# Side-chain swaps in an antibody against a PIN domain-containing protein

The target, a PIN domain-containing protein: MFLADTNIFLEILLKQDKGEDCKKFLNDNIGNIRITDFSLHSIGVILFKHDKQDIFQKFVEDAMPNTKFLSLPVDLYREVVNARKSLNLDFDDAYQYSIAKHYSLKVVTMDRDFEGIKDVDILFL

The starting antibody Fv, numbered sequentially along each chain: VH: EVQLVESGGGLVQPGGSLRLSCAASGFTFDDYVMHWVRQAPGKGLEWVASIIPDLGTTSYADSVKGRFTISADTSKNTAYLQMNSLRAEDTAVYYCARGNRDPDSLLFVFRTNLEYWGQGTLVTVSS VL: DIQMTQSPSSLSASVGDRVTITCRASQSIYSYLAWYQQKPGKAPKLLIYSADKLQSGVPSRFSGSRSGTDFTLTISSLQPEDFATYYCQQYLSRYLTFGQGTKVEIK

Co-folded model of the target and the binder:
Amino acid sequence: MFLADTNIFLEILLKQDKGEDCKKFLNDNIGNIRITDFSLHSIGVILFKHDKQDIFQKFVEDAMPNTKFLSLPVDLYREVVNARKSLNLDFDDAYQYSIAKHYSLKVVTMDRDFEGIKDVDILFL
Amino acid sequence: EVQLVESGGGLVQPGGSLRLSCAASGFTFDDYVMHWVRQAPGKGLEWVASIIPDLGTTSYADSVKGRFTISADTSKNTAYLQMNSLRAEDTAVYYCARGNRDPDSLLFVFRTNLEYWGQGTLVTVSS
Amino acid sequence: DIQMTQSPSSLSASVGDRVTITCRASQSIYSYLAWYQQKPGKAPKLLIYSADKLQSGVPSRFSGSRSGTDFTLTISSLQPEDFATYYCQQYLSRYLTFGQGTKVEIK
């Protein structure tokens, strides 16, 4: 069961260099992909900034039936702060780490800031 | 010309196994999604399984999960349905169908309608 | 699981009649709906995809429409070759479901 980091989706939606690799990963693991509410909102902010709201609509229509959305329970937001202090993660990475830890998920990312994390499994693309 | 030809149907006892084949011509498997759909006598259509041939990724209806396996051999342009632990309710005509990959599906390729259908092969599960 | 509820289950009509078949989804499927025609002893044939787009080679008397979760197949002037069973099908995700079918019979 995988938690796909925000940039896995953005690589595809913005047609970046690793977009084909990210799309292959998602299709190889369909049914086992999780996405956070933070990632959903971040993708929306980025796409609207570029006047790509039609792409956001297609993303939602495609992602909603094929993934499950997760949020961090409010009483666990202190773990986001702990991840900042102990692992020097920015808020986005600390949130994704905290969700992955709480739900026992393997993080899929292209962000090398996750190197050295030992209590959550990480798959780098 | 696109053609889909199913074979391998027949009479089998409950608990038995059968392997269906869908030989395809007129197109390259790698561009499409392949499906099995069944129709019990006098009943409606029921989706069974799908495969993305070049990725090997599969999807199954709950009624067949764990008992049926869809596969594809892209070198032979042939899809297969391995049916194990067959039950009387599996009695149906089994159709092979080809679906287009939706260009508006930005992330996942499984979103397809069923553009071309074979003529079907009858599977009868009876004592 | 997305249920597709189709109505009527059967209807009788004369050549030249306008025929309307309705399909309701149990949840939003956007426009990811297809219509199929099946004649006795034959495989289904795709008529409409994306709720309202006519498949190549299908006569223009066939049309589809959507209002929320309600979908309609219309045959504007029924022809002898249109006596068949019609199925709607959702394809929102990798799990496909069909309506129960509507049999169109000659009066």
């Amino acid at each position: 069961m995988f938690l796909a980091d925000t940039n896995i989706f953005l690589e595809i939606l913005l047609k970046q260099d690793k977009g084909e690799d990210c799309k292959k990963f998602l299709n190889d693991n369909i049914g086992n992909i999780r996405i956070t509410d933070f990632s959903l909102h971040s993708i929306g902010v980025i796409l609207f900034k570029h006047d790509k709201q039609d792409i956001f609509q297609k993303f939602v229509e495609d992602a909603m039936p094929n993934t499950k959305f997760l949020s961090l329970p409010v009483d666990l937001y202190r773990e986001v702060v702990n991840a900042r202090k102990s692992l020097n993660l920015d808020f986005d990475d600390a949130y994704q780490y905290s969700i992955a830890k709480h739900y026992s998920l393997k993080v899929v990312t292209m962000d090398r800031d996750f190197e050295g994390i030992k209590d959550v499994d990480i798959l780098f693309l | 010309e696109v053609q889909l030809v199913e074979s391998g149907g027949g009479l089998v006892q409950p608990g038995g196994s059968l392997r269906l084949s869908c030989a395809a011509s007129g197109f390259t498997f790698d561009d499409y999604v392949m499906h099995w759909v069944r129709q019990a006598p006098g009943k409606g259509l029921e989706w069974v399984a799908s495969i993305i041939p070049d990725l090997g990724t599969t999807s199954y209806a709950d009624s067949v999960k764990g008992r049926f396996t869809i596969s594809a051999d892209t070198s032979k342009n042939t899809a297969y349905l391995q049916m194990n632990s067959l039950r009387a309710e599996d009695t149906a005509v089994y159709y092979c169908a080809r679906g287009n990959r939706d260009p508006d599906s930005l992330l996942f390729v499984f979103r397809t309608n069923l553009e071309y259908w074979g003529q079907g092969t009858l599977v009868t599960v009876s004592s | 699981d997305i249920q597709m509820t189709q109505s009527p289950s059967s209807l009788s009509a004369s050549v030249g009649d306008r025929v309307t078949i309705t399909c309701r989804a149990s949840q939003s499927i956007y426009s990811y709906l297809a219509w199929y025609q099946q004649k006795p002893g034959k495989a289904p044939k795709l008529l409409i995809y994306s709720a309202d787009k006519l498949q190549s080679g299908v006569p223009s008397r066939f049309s589809g429409s959507r209002s929320g979760t309600d979908f309609t197949l219309t045959i504007s002037s029924l022809q002898p070759e249109d006596f068949a069973t019609y199925y709607c099908q959702q394809y929102l995700s990798r799990y496909l479901t069909f309506g129960q079918g509507t049999k169109v019979e000659i009066k």

All structures and changes in binding here are predictions, not measurements.

1. Does VH L107->N + VL Y32->K damage the interface? Yes, binding likely suffers badly. VH L107 nestles among target F9, I12, L26, F59 and A63, while VL Y32 hydrogen-bonds to target E61. Polar asparagine plausibly suits that greasy pocket poorly, but the variant cannot be placed reliably, so its contacts are unknown. The starting design remains the template, our running best.

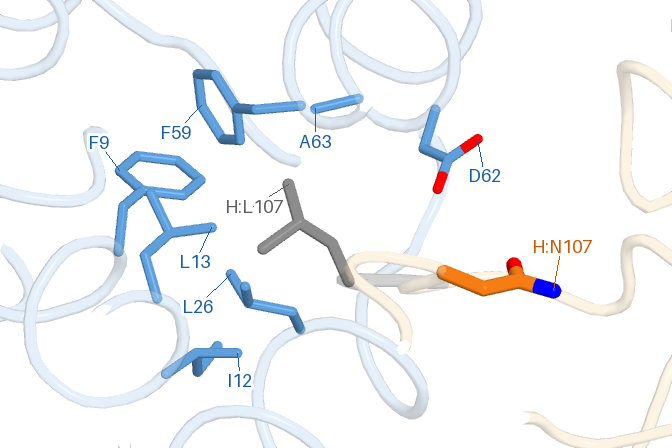
VH L107->N, with the old side chain gray, the new one orange, and target residues including F9, L26 and F59 blue. Each close-up shows one of several predicted models, with close polar atoms joined by dashes; some don't hold up in repeat predictions, and the text doesn't count them.

2. Does the VH T57->H + VL R94->Q variant hold the target more tightly? Seemingly not; its predicted grip loosens sharply. VH T57 hydrogen-bonds to the backbone of target N27, and VL R94 rests against target I30. A bulky ring or a shorter, uncharged side chain could disturb these contacts, though no dependable structure emerges to show it.

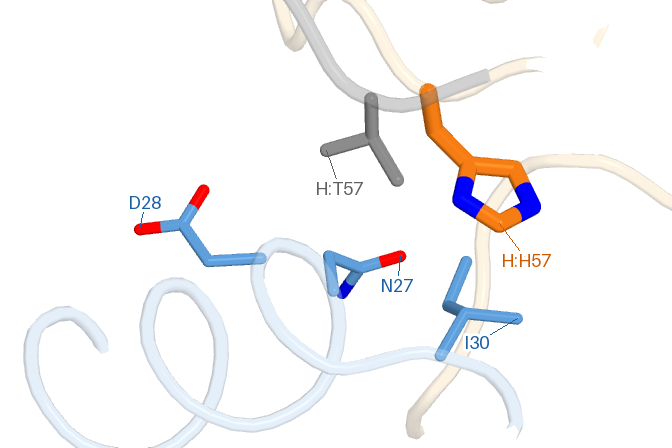
VH T57->H beside target N27, D28 and I30.

3. Is VH F110->I + VL L92->V a gain, a loss or neutral for binding? A predicted gain, and it becomes the template. VH I110 only brushes target I30, which the phenylalanine lay against. VL V92 keeps the leucine's contact with target P65, and VL R94 gains a backbone hydrogen bond to target N66. Smaller hydrophobic side chains may let the loops settle better.

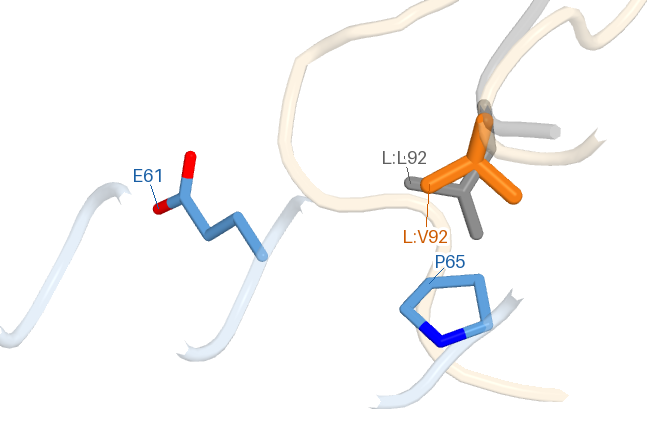
VL L92->V beside target E61 and P65.

4. VH L107->F + VH R111->Q: keep or toss? Toss; predicted binding worsens. The phenylalanine stays in the pocket and also reaches target L13, but loses the backbone hydrogen bond to target D62. VH Q111 gives up arginine's hydrogen bond to the target E61 backbone and only grazes target D62. Extra bulk apparently fails to repay the lost polar contacts.

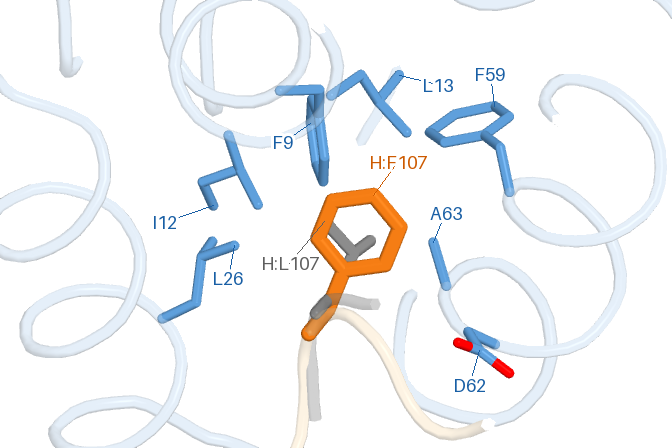
VH L107->F among target F9, L13, F59 and D62.

5. Does VH V109->L + VL Y30->K harm the interface? Yes, binding is expected to suffer greatly. In the template, VH V109 makes a backbone hydrogen bond to target N27, and VL Y30 leans on target E61. Lysine near a glutamate sounds attractive, but the modelled complex is too uncertain to explain the result.

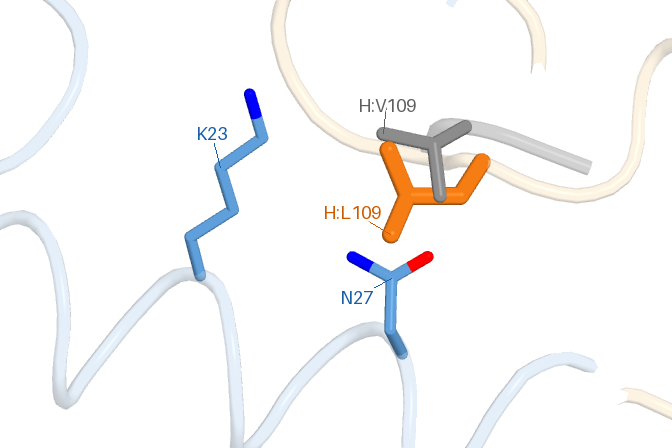
VH V109->L beside target K23 and N27.

6. Does VH T57->L + VH F108->L tighten the hold? Seemingly not; the modelled grip is far looser. VH L57 meets target N27 more fully than threonine did. At VH 108, however, leucine keeps target L26 and adds A63 while losing I30, N66 and T67, and its backbone hydrogen bond moves from target D62 to N27. The broad ring probably spans this patch better.

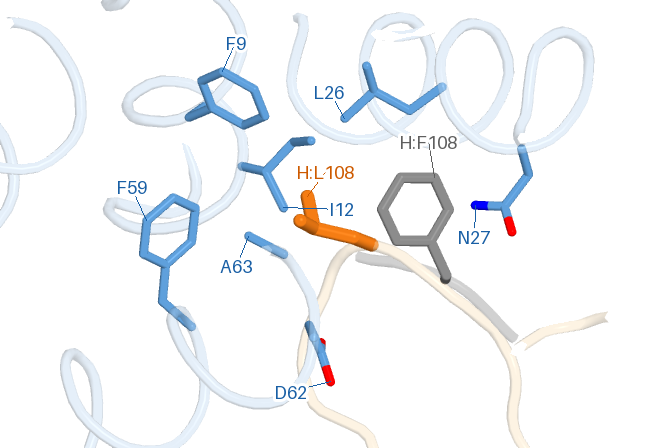
VH F108->L among target L26, N27, D62 and A63.

7. Gain, loss or neutral for VH R111->D + VL Y32->W? A large predicted loss. VH R111 engages target E61 and D62, so aspartate would put a negative charge beside two acids. VL Y32 only skims target E61 in this template. Repulsion is a reasonable guess, but there is no trustworthy structure of the variant to check.

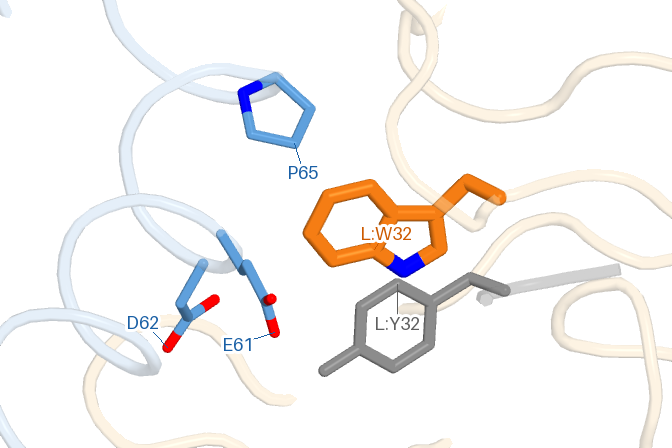
VL Y32->W beside target E61, D62 and P65.

8. VH I52->L + VH L107->N: keep or toss? Toss; computed binding is much worse. VH 52 loses its light touch on target N27. VH N107 abandons the hydrophobic pocket for hydrogen bonds to target K23 and D62, and the antibody shifts position. This suggests that new polar bonds are a poor substitute for a buried leucine.

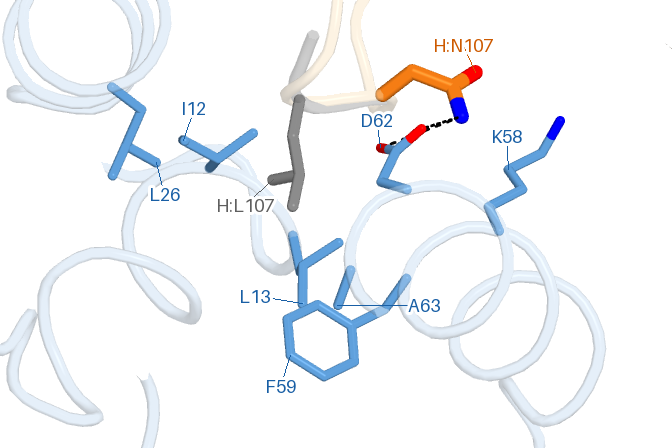
VH L107->N among target I12, L26, F59 and D62.

9. Does VH D54->S + VH D104->E damage the interface? No, it likely benefits binding, and both swaps join the template. Neither residue at VH 54 makes lasting contact, and VH E104 loses aspartate's salt bridge to target K58, so local contacts do not explain the gain. It may be indirect: VH I52 and T57 now press on target N27, and VH T57 hydrogen-bonds to target D28.

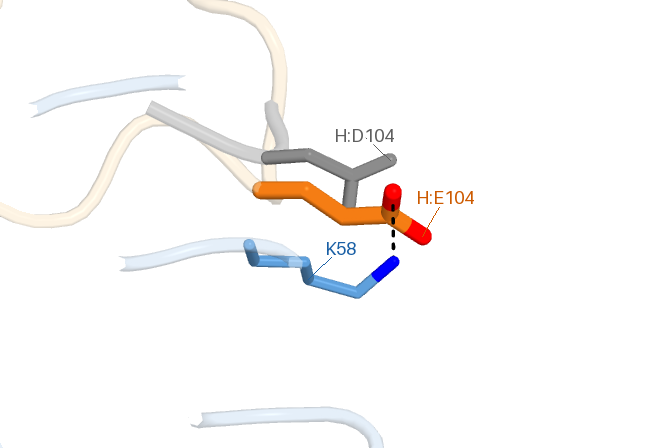
VH D104->E beside target K58.

10. Does the VH L106->Y + VL Y30->Q variant hold on more tightly? Seemingly not; its predicted grip loosens. VH Y106 keeps leucine's contacts with target L13 and K58 and adds I55. But VL Q30 loses the ring's contact with target E61, and VH L107 and F108 both let go of target A63. One added contact may not offset those losses.

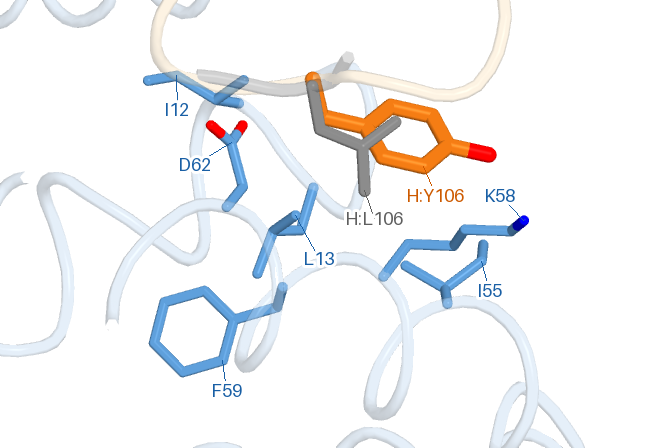
VH L106->Y among target L13, I55, K58 and D62.

11. Is VH L107->V + VL Y30->D a gain, a loss or neutral? A predicted loss. Valine preserves both backbone hydrogen bonds but reaches only target L26 and F59, seemingly too short to fill the pocket. VL D30 loses hold of target E61, perhaps because it is both smaller than tyrosine and negatively charged.

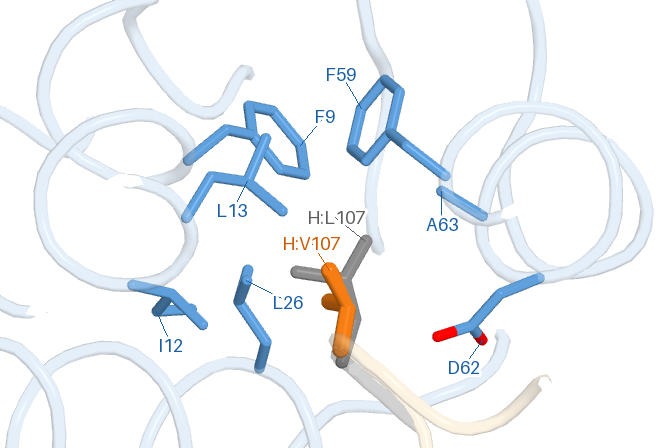
VH L107->V among target F9, I12, L26 and F59.

12. VH S105->I + VL Y32->W: keep or toss? Keep; predicted binding improves, making this the template. VH I105, like serine, hardly meets target D62. VL W32 lies against target E61 as tyrosine did and adds a hydrogen bond to its backbone, a plausible contribution. Tryptophan is evidently tolerated here, which points to VH R111->D as the likelier problem in trial 7.

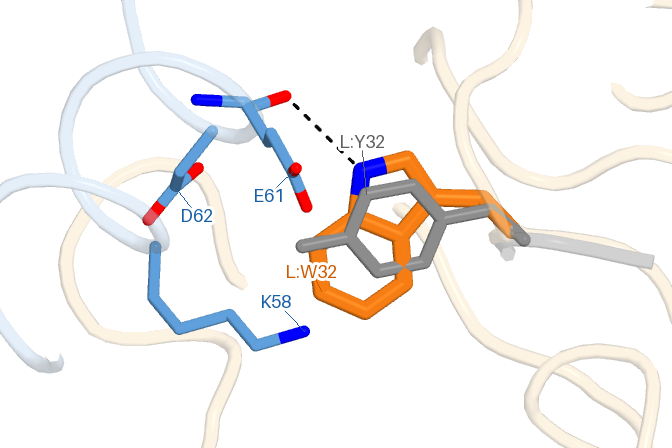
VL Y32->W beside target K58, E61 and D62.

13. Does VH F108->Q + VL R94->I hurt the interface? Yes, binding likely suffers severely. Glutamine hydrogen-bonds to target N66 but loses the ring's contacts with target L26, A63 and T67, along with the backbone bond to target D62. VL I94 still touches target I30 but lacks arginine's hydrogen bond to its backbone. Either change could be costly.

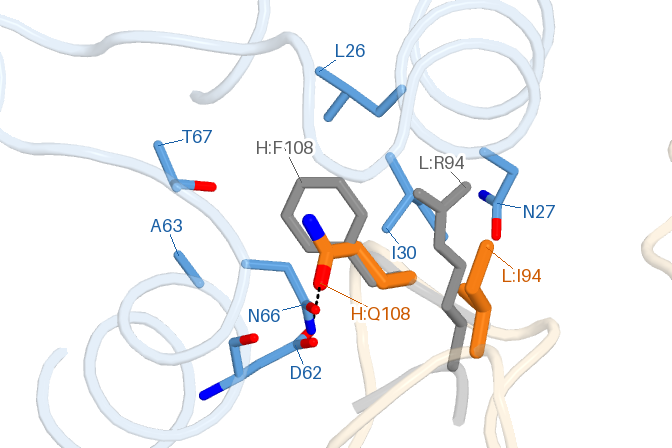
VH F108->Q + VL R94->I among target L26, I30, N66 and T67.

14. Does VH I52->L + VH F108->L give a firmer hold? Seemingly not; the computed grip loosens. VH L52 loses contact with target N27. This time VH L108 retains target L26, I30 and N66 and picks up N27, but misses A63 and T67. Again, being hydrophobic may not be enough without the ring's reach.

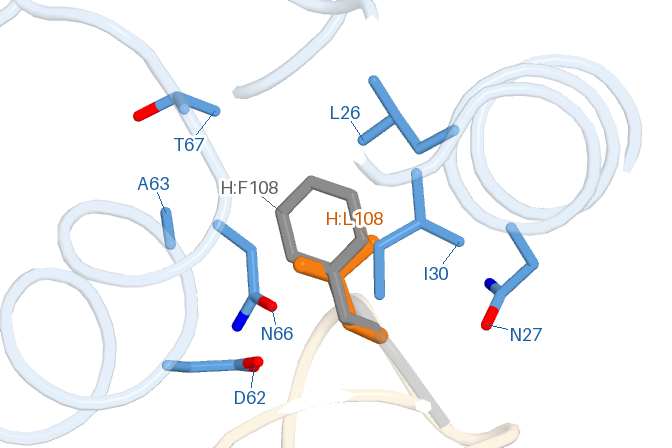
VH F108->L among target L26, I30, A63 and T67.

15. Gain, loss or neutral for VH I105->K + VL V92->L? A predicted loss. Lysine contacts target D62 more fully than isoleucine does, though without a salt bridge. Restoring leucine at VL 92 loses the contact with target P65 and the backbone hydrogen bond to target N66. As in trial 3, the smaller valine seems the better fit.

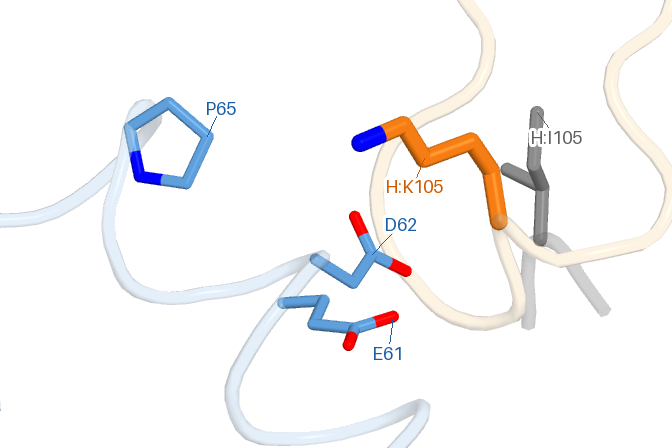
VH I105->K beside target E61, D62 and P65.

16. VH L55->F + VH L107->T: keep or toss? Toss; predicted binding falls steeply. VH F55 keeps leucine's contacts with target K24 and adds K23. But VH T107 touches only target D62, losing the pocket and both backbone hydrogen bonds as the antibody moves. Small, polar threonine appears unable to anchor the loop.

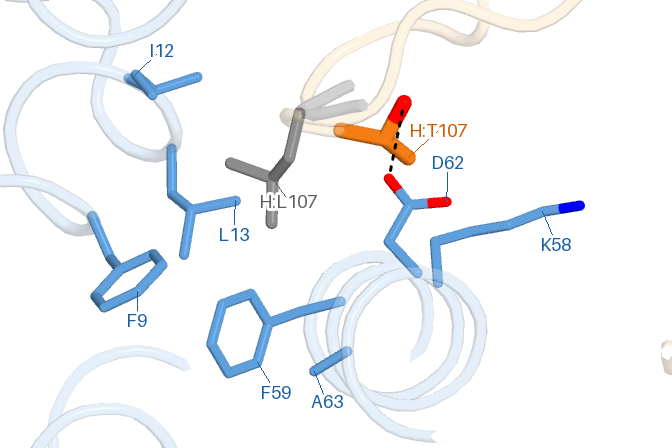
VH L107->T among target F9, I12, F59 and D62.

The best design is the template from trial 12, predicted to bind far better than the start. It carries VH D54->S + VH D104->E + VH S105->I + VH F110->I + VL Y32->W + VL L92->V.

Its sequence: VH: EVQLVESGGGLVQPGGSLRLSCAASGFTFDDYVMHWVRQAPGKGLEWVASIIPSLGTTSYADSVKGRFTISADTSKNTAYLQMNSLRAEDTAVYYCARGNRDPEILLFVIRTNLEYWGQGTLVTVSS VL: DIQMTQSPSSLSASVGDRVTITCRASQSIYSWLAWYQQKPGKAPKLLIYSADKLQSGVPSRFSGSRSGTDFTLTISSLQPEDFATYYCQQYVSRYLTFGQGTKVEIK

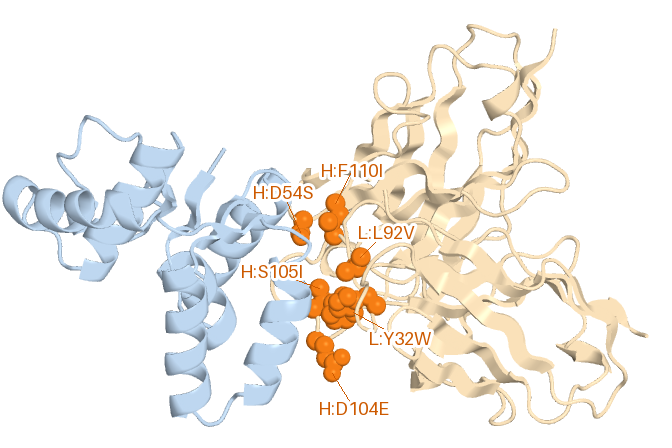
The final complex, with the target pale blue, the antibody pale orange, and side chains that differ from the start as orange spheres.

## What this target wants from a binder

The predictions favor two hydrophobic anchors in CDR-H3. VH L107 fills the pocket lined by target F9, I12, L26, F59 and A63, while VH F108 covers target L26, I30, A63, N66 and T67. Backbone hydrogen bonds to target N27 and D62 pin the loop around them.

Along the target's acidic E61 and D62, the predictions favor a positive arginine at VH 111 and aromatic rings at VL 30 and 32. Elsewhere they lean toward compact valine at VL 92 against target P65, arginine at VL 94 by target I30, and isoleucine at VH 52 by target N27.

They disfavor polar, shorter or bulkier residues at VH 107, removing the ring at VH 108 or VL 30, and acids at VH 111 or VL 30. Because every swap comes paired with another, these preferences are inferences. They are firmest at the two anchors, where every variant with a replacement is predicted to bind worse.